# A nanobody against an inorganic diphosphatase from Bacilli

The surface covered by this nanobody had two parts: a helical patch of aromatic and other nonpolar side chains, and a neighbouring region of strands and loops rich in charged residues. It belonged to an inorganic diphosphatase from Bacilli, an enzyme that hydrolyses pyrophosphate. All structures and binding effects described here were computed rather than measured.

Target sequence: MASKSVFVKVDRPIGFSDKSHAPYPINYGYVPTVTGGDGEKQDVYIVSDLINEPLQSFEGKLIAVVHRADDNEEKWVATTENETFSAAEIAARIHFMEQYFDSTVRLI

Starting nanobody: QLQLVESGGGLVQAGGSMRLSCAASGTLSDDVSGWHRQAPGKQRELVAKIFDDKTSYDDSVKGRFTISRDNTKNTVYLQMNSLKVEDTAVYYCAAVSRRPRDILYWGQGTQVTVSS

This is the structural model for those sequences.
Amino acid sequence: MASKSVFVKVDRPIGFSDKSHAPYPINYGYVPTVTGGDGEKQDVYIVSDLINEPLQSFEGKLIAVVHRADDNEEKWVATTENETFSAAEIAARIHFMEQYFDSTVRLI
Amino acid sequence: QLQLVESGGGLVQAGGSMRLSCAASGTLSDDVSGWHRQAPGKQRELVAKIFDDKTSYDDSVKGRFTISRDNTKNTVYLQMNSLKVEDTAVYYCAAVSRRPRDILYWGQGTQVTVSS
């Protein structure tokens, strides 16, 4: 099993809505030590049925990559050690943001 | 940082037309813009989006609604034709600013009520 551990700084936790009426439904952040395709830090969605509270940071495993057809950058998806998700389940959890893009989810 | 203000809602008879406007406090040209609606007791749903003149619509409004953008006025429009009672909802303008990172902005909403 090729498990990849990741440390995420959560700067958009569940409930983040300082410029919107709709809060973030999941924790979202970045990997401080990895630069993404656009030269910014690597963005990560945290998808979990066990985590329902805002986080400041997260350590877990990478399970998927989100590729956007109209963009050079990709997003990562991480979860807790013992959780698994299908590509469709991940797509549903990240839909709040990915609905604006032509994106695909690829399991690792 | 970006503020979105919707206008143009109100009461309209079924079969009628209405145009919604969304004025932005800043430049929209690098953003994906969209319109959502939320009917009573339902979840908010994206009904139309536009990026760089490419448009996409939910099947329930395709052929009846047209999204457009005037970058000189920083304004996004939703032209709604052949309105149905089931189009009754609060309509929200949305924008996704992709720089430096994805940020979703919402307006406060404007009520559209379609009467039979």

Numbering runs sequentially along each chain, not by an antibody scheme. In the starting model, binder V32, H36, K49, A94, V96 and L104 gathered around target Y100, while R98, R101 and D102 of the binder's CDR3 loop formed salt bridges with the charged region. Each trial was made from, and compared with, the parent sequence, meaning the best design up to that point.

## Trial 1: R101M, D102N, Y105Q

Carrying R101M, D102N and Y105Q in CDR3, the binder formed a predicted interaction far weaker than that of the parent sequence. Binder R101 had made salt bridges to target D11 and D43, and binder D102 to target R68 and K75, whereas Y105 only grazed target S20. The variant could not be placed reliably on the target and was dropped. Neutralising both charged residues was the likely cause, although no substitution was tested alone.

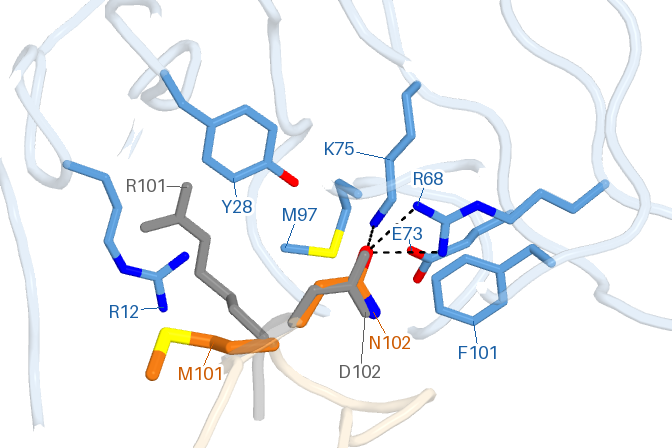
D102N and R101M near target R12, Y28, R68 and K75, with old side chains in gray, new ones in orange and target residues in blue. In every panel, a dashed line is a polar contact in that particular model; only those that persist from model to model count as bonds in the text.

## Trial 2: P100H, R101W

With P100H and R101W present, the binder's hold on the target was predicted to loosen. Binder P100 had brushed target D38 and E40, and histidine found no lasting partner. Tryptophan only skimmed target D11, R12, K41 and D43, giving up the arginine's salt bridges and its hydrogen bond to the backbone of target G29. A bulky neutral ring seemed a poor replacement for a cation between two aspartates. The parent sequence stayed.

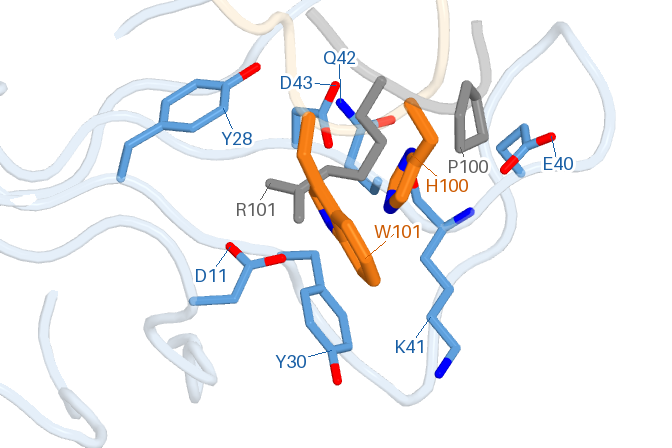
R101W and P100H with target D11, Y30, E40, K41 and D43.

## Trial 3: R101G, D102M, L104V

For the R101G, D102M and L104V variant, binding was expected to decrease sharply relative to the parent sequence. The salt-bridging side chains at binder positions 101 and 102 were again removed, and L104, which had rested against target Y100, was shortened. No dependable binding mode emerged, and the variant was discarded. The resemblance to trial 1 pointed to the lost charges.

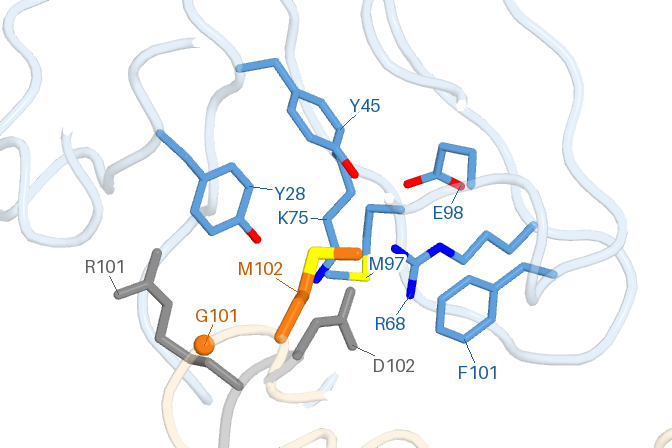
D102M and R101G with target Y28, R68, K75 and M97.

## Trial 4: F51R, I103L, L104I

Carrying F51R, I103L and L104I, the binder formed a stronger modelled interaction than the parent sequence did. In CDR2, F51 had made no consistent contact, whereas arginine formed a salt bridge with target D71 and a hydrogen bond to the backbone of target D70. In CDR3, L103 packed against target R12, which isoleucine had only grazed. Binder I104 kept the contact with target Y100 and added A22, F96 and M97.

Elsewhere, binder R98 gained a salt bridge to target E73, and binder V96 lost contact with target M97. Both the new charge pairing and the shifted branch points of the aliphatic side chains may have helped, but their shares could not be separated. All three substitutions were carried forward.

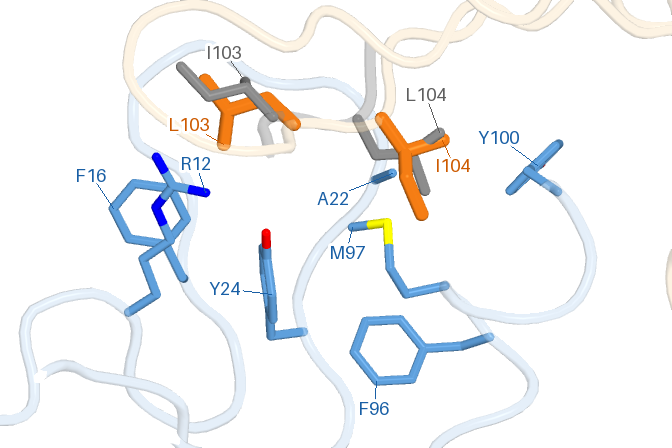
L104I and I103L with target R12, A22, F96, M97 and Y100.

## Trial 5: K54R

With K54R present, the binder's predicted grip held steady. Lysine at this CDR2 position had no regular partner, and arginine just reached target D70. Exchanging one cation for another at the rim of the interface appeared to matter little, and K54 was retained.

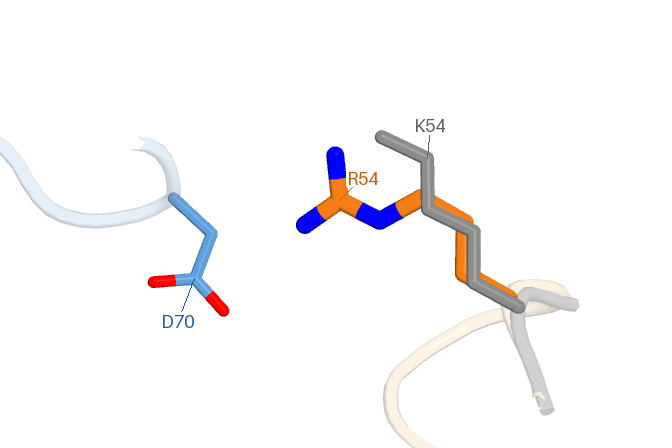
K54R beside target D70.

## Trial 6: K54R, I104V

For the K54R and I104V variant, binding was expected to stay level with the parent sequence. Binder R54 brushed the target's D70 and D102. Valine at 104 kept the packing against target M97 and Y100, lost that against F96, and met target A22 through a hydrogen bond between backbones instead of packing. Binder R101 also lost contact with target Y30. The smaller branched residue seemed tolerated, but neither substitution was adopted.

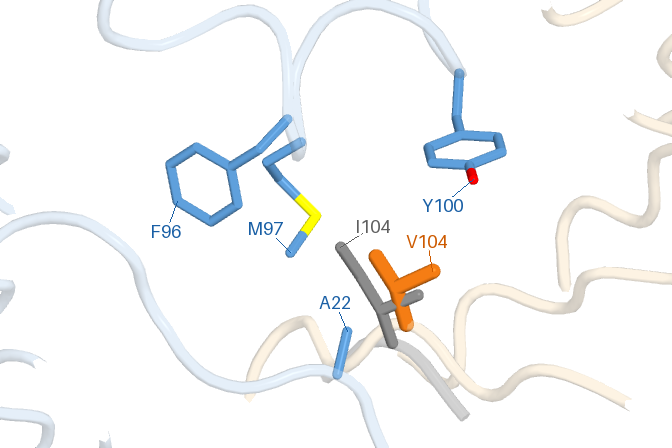
I104V with target A22, F96, M97 and Y100.

## Trial 7: S97V

Carrying S97V, the binder formed a computed interaction that roughly matched that of the parent sequence. Neither serine nor valine at this CDR3 position touched the target consistently, in keeping with the neutral result. The parent sequence was unchanged.

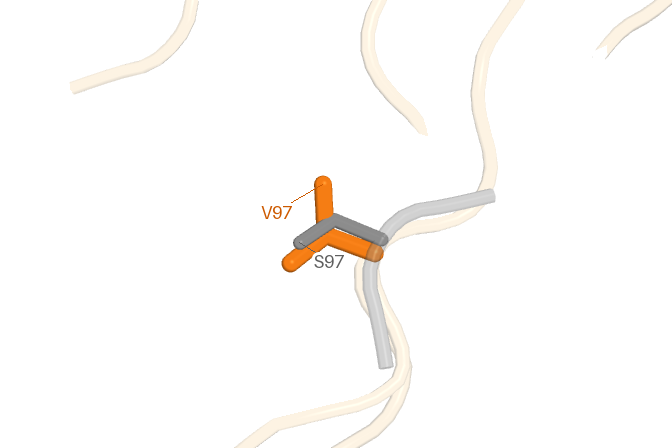
S97V, with no target residue near enough to be drawn.

## Trial 8: R101D, D102E

With R101D and D102E present, the binder's hold was predicted to loosen greatly. Binder R101 had paired with target D11 and D43 and lain against Y28 and Y30, while binder D102 had paired with target R68 and K75. The variant gave no trustworthy placement and was dropped. An aspartate facing two target aspartates would probably be repelled. D102E preserved the charge but lengthened the side chain, and its own effect remained unknown.

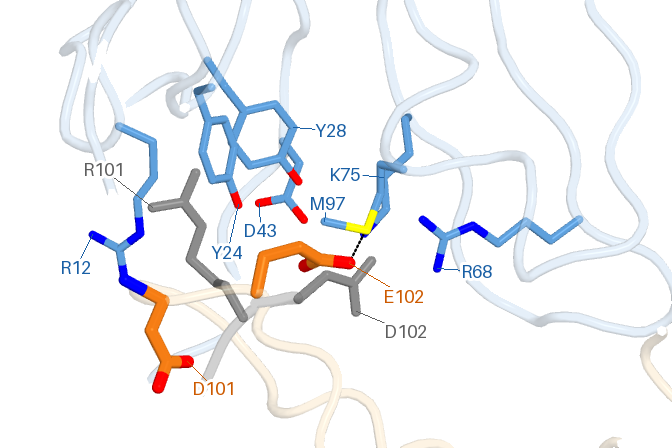
D102E and R101D with target R12, Y28, D43, R68 and K75.

## Trial 9: R98H, L103H

For the R98H and L103H variant, binding was expected to decrease relative to the parent sequence. Binder R98 had formed salt bridges with target D71 and E73, despite lying near the like charge of R68; histidine merely packed against target F101. Binder position 103 traded target R12 for H21. Packing was also lost between binder R101 and target Y30, and between binder I104 and target A22. Histidine, shorter than arginine and mostly uncharged, plausibly could not serve the acidic partners of position 98. Neither substitution was kept.

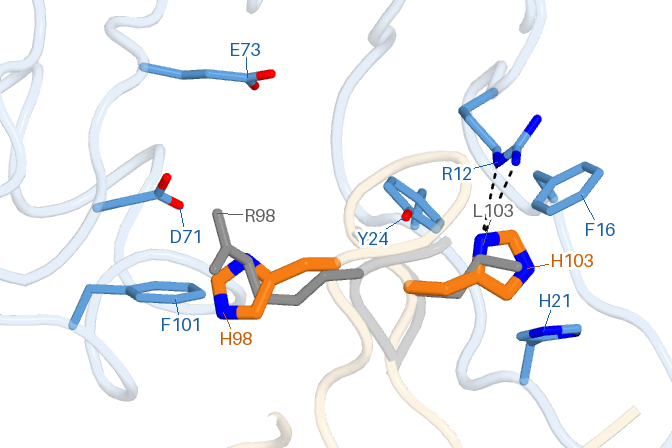
R98H and L103H with target R12, H21, D71, E73 and F101.

## Trial 10: V96P, L103V, I104W

Carrying V96P, L103V and I104W, the binder formed a far weaker predicted interaction than the parent sequence did. Binder V96 had lain against target Y100 and F101, L103 against target R12, and I104 against target A22 and the helical patch. The variant had no reliable bound arrangement and was set aside. Proline may have distorted the base of CDR3, or tryptophan may have crowded a site that accommodated leucine, isoleucine and valine.

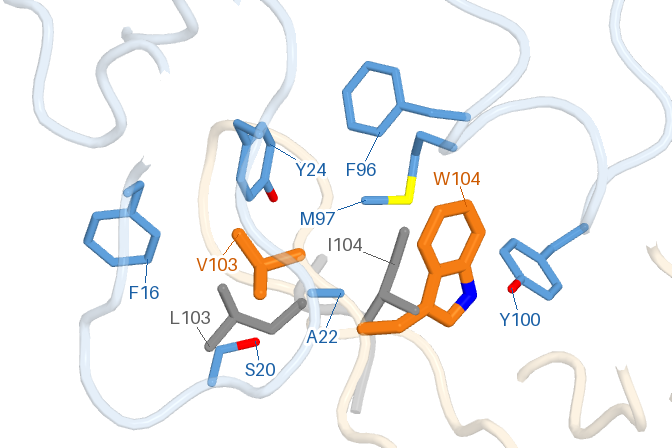
I104W and L103V, laid onto the earlier design's pose, with target F16, A22, F96, M97 and Y100.

## Trial 11: L103E

With L103E present, the binder's modelled hold stayed about the same. In place of leucine's packing against target R12, glutamate formed a salt bridge with it, and also packed against and hydrogen-bonded to target H21. Binder Q1 gained a hydrogen bond to target D18, but binder R98 lost its salt bridge to target E73, and binder R101 its contact with target Y30. These losses, or the cost of stripping water from a carboxylate, may have offset the new bonds. L103 was retained.

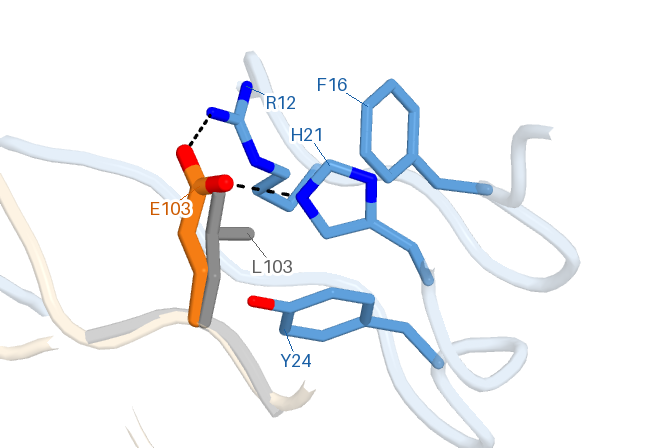
L103E with target R12, F16, H21 and Y24.

## Trial 12: R101K, I104L

For the R101K and I104L variant, binding was expected to fall below that of the parent sequence. Lysine kept the salt bridges to target D11 and D43 but lost the hydrogen bond to G29 and the packing against Y30. Leucine lost target F96 and M97, while adding a backbone hydrogen bond with A22. New contacts from binder L2 to target S20 and from binder V96 to target M97 did not make up the difference.

Arginine's flat guanidinium group may have offered more than charge alone, although undoing a substitution from trial 4 could also have explained the result. The parent sequence stayed.

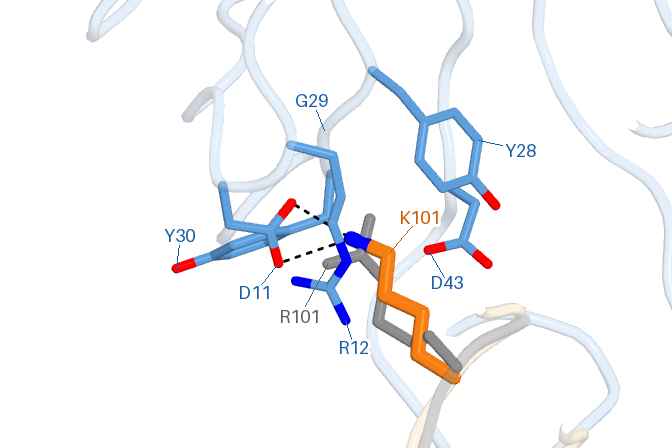
R101K with target D11, Y28, G29, Y30 and D43.

## Trial 13: S33I, P100E

Carrying S33I and P100E, the binder formed a predicted interaction stronger than that of the parent sequence. Position 33 in CDR1 had no stable target contact before or after. Binder P100 had none either, but E100 hydrogen-bonded to target R12 through its backbone, while binder I104 lost contact with target A22. Removing the proline ring may have let CDR3 settle differently, and isoleucine may have acted within the nanobody fold. Neither effect was isolated, and both substitutions were carried forward.

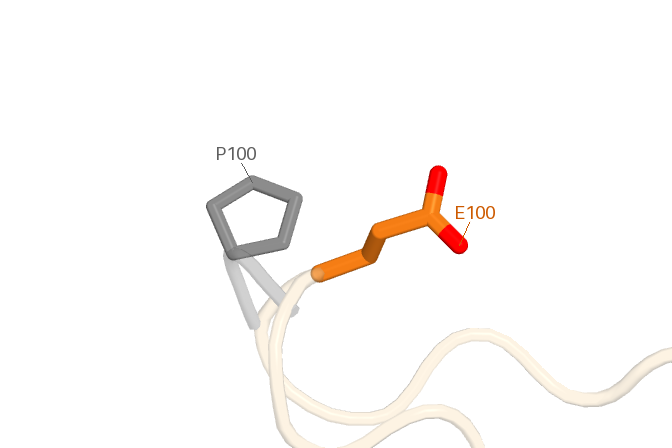
P100E, with no target residue close enough to appear.

## Trial 14: R51S, V96Y

With R51S and V96Y present, the binder's hold was predicted to loosen severely. By this stage binder R51 only grazed target D70 and F101, whereas binder V96 still sat against target Y100 and F101. The variant could not be positioned with confidence and was discarded. Tyrosine was plausibly too large for the space beside those rings, though a cost from R51S could not be excluded.

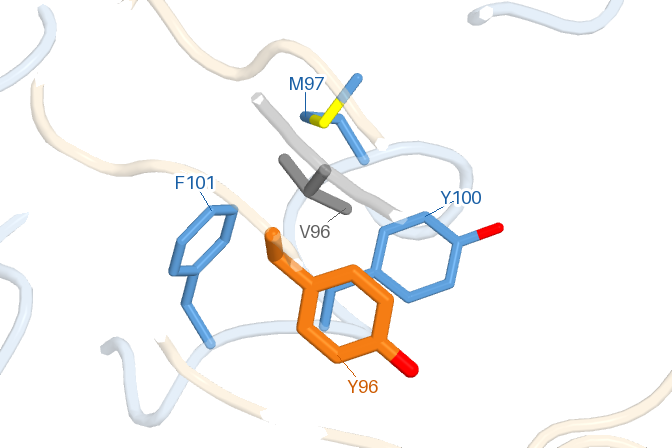
V96Y with target M97, Y100 and F101.

## Trial 15: K54R

When K54R was made in the updated parent sequence, binding was expected to stay level. Lysine had lightly touched the target's D102, and arginine made no persistent contact. Little was apparently at stake at this edge of the interface, and K54 remained.

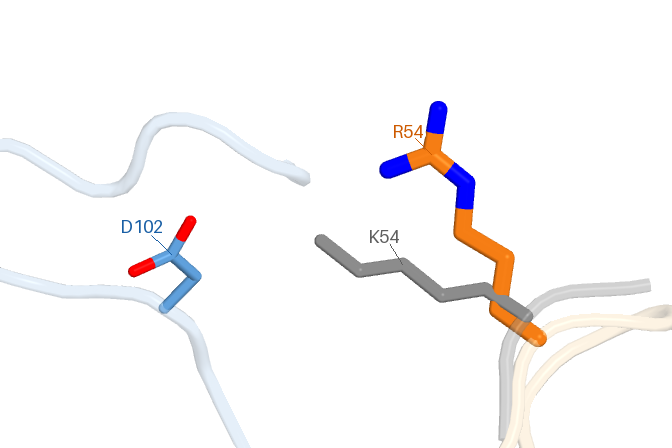
K54R beside the target's D102.

## Trial 16: S97V

Carrying S97V, the binder formed a stronger computed interaction than the parent sequence did. Position 97 still had no steady partner on the target with either side chain, but nearby contacts shifted. Binder D102 gained packing against target F101, and binder L103 against target F16. Both lost their contacts with target Y24, and binder I104 moved off target Y100.

These exchanges did not clearly explain the gain; valine may have acted by shaping CDR3. The same substitution had been neutral in trial 7, before S33I and P100E, so its value appeared to depend on that background. S97V was carried forward.

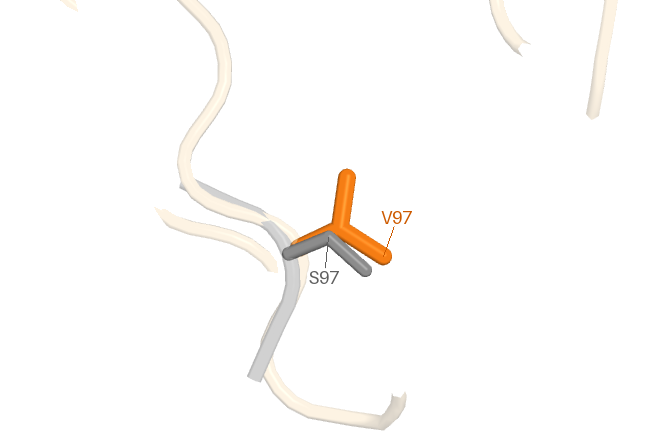
S97V, with no target residue within drawing distance.

## Trial 17: K54R

With K54R present alongside V97, the binder's predicted hold was essentially unchanged. Neither lysine nor arginine engaged the target consistently, and the substitution was again left out.

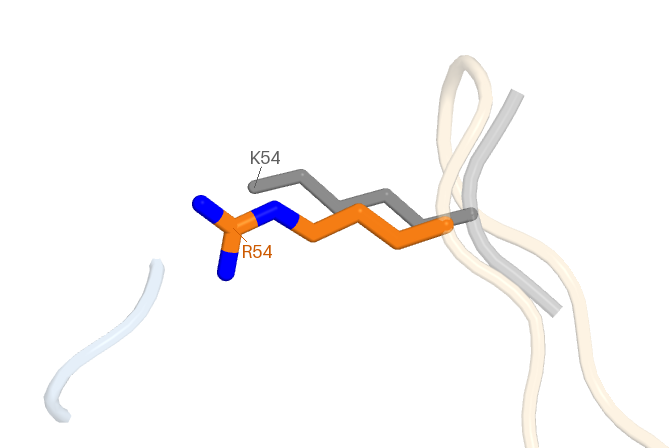
K54R, with no target residue near enough to be shown.

## Trial 18: I104V

For the I104V variant, binding was expected to remain about level with the parent sequence. Isoleucine had packed against target M97, whereas valine made only glancing contacts with target K19, S20, M97 and Y100. Binder R101 lost its hydrogen bond to target G29, and binder L103 its packing against target R12. The contacts did not explain why these losses cost so little, but the outcome agreed with trial 6. I104 was retained.

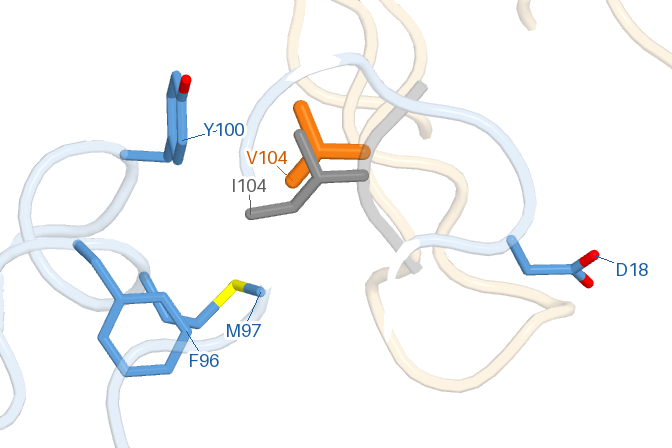
I104V with target D18, F96, M97 and Y100.

## The best design

The design from trial 16 was the best overall, with S33I, F51R, S97V, P100E, I103L and L104I. Its predicted binding was far better than that of the starting nanobody, and its interface was modelled with moderate confidence.

Final nanobody: QLQLVESGGGLVQAGGSMRLSCAASGTLSDDVIGWHRQAPGKQRELVAKIRDDKTSYDDSVKGRFTISRDNTKNTVYLQMNSLKVEDTAVYYCAAVVRRERDLIYWGQGTQVTVSS

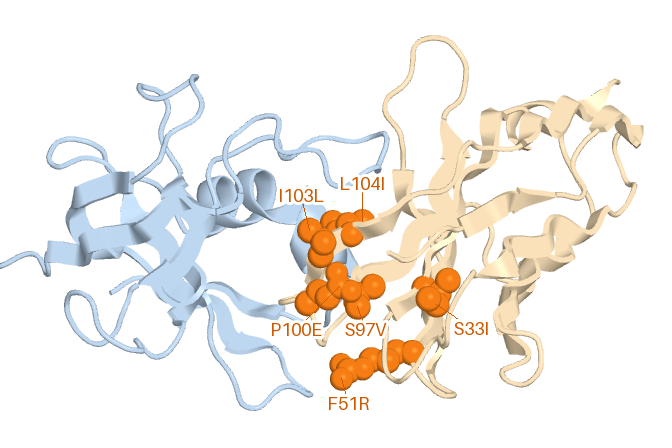
The whole final complex, with the target in pale blue, the binder in pale orange and side chains that differ from the start as orange spheres.

## What the predictions favored

At the charged region, the predictions favored complementary charges in CDR3: arginine at binder position 101 for target D11 and D43, aspartate at 102 for target R68 and K75, and arginine at 98 for target D71. Every variant that disturbed these residues fared worse, including one with lysine at 101, though each carried more than one substitution.

At the helical patch, they favored compact aliphatic side chains: valine at binder position 96 against target Y100 and F101, and isoleucine or valine at 104 near target M97. Binder V32, H36, L46 and K49, never varied, completed the enclosure of target Y100. Binder position 103 accepted leucine or glutamate beside target R12, and position 54 was indifferent to lysine or arginine. Valine at 97 helped, apparently indirectly, once binder I33 and E100 were in place.

The combinations to avoid were those that neutralised both binder positions 101 and 102, reversed the charge at 101, or brought proline or a large aromatic ring into the snug nonpolar site formed by positions 96 and 104.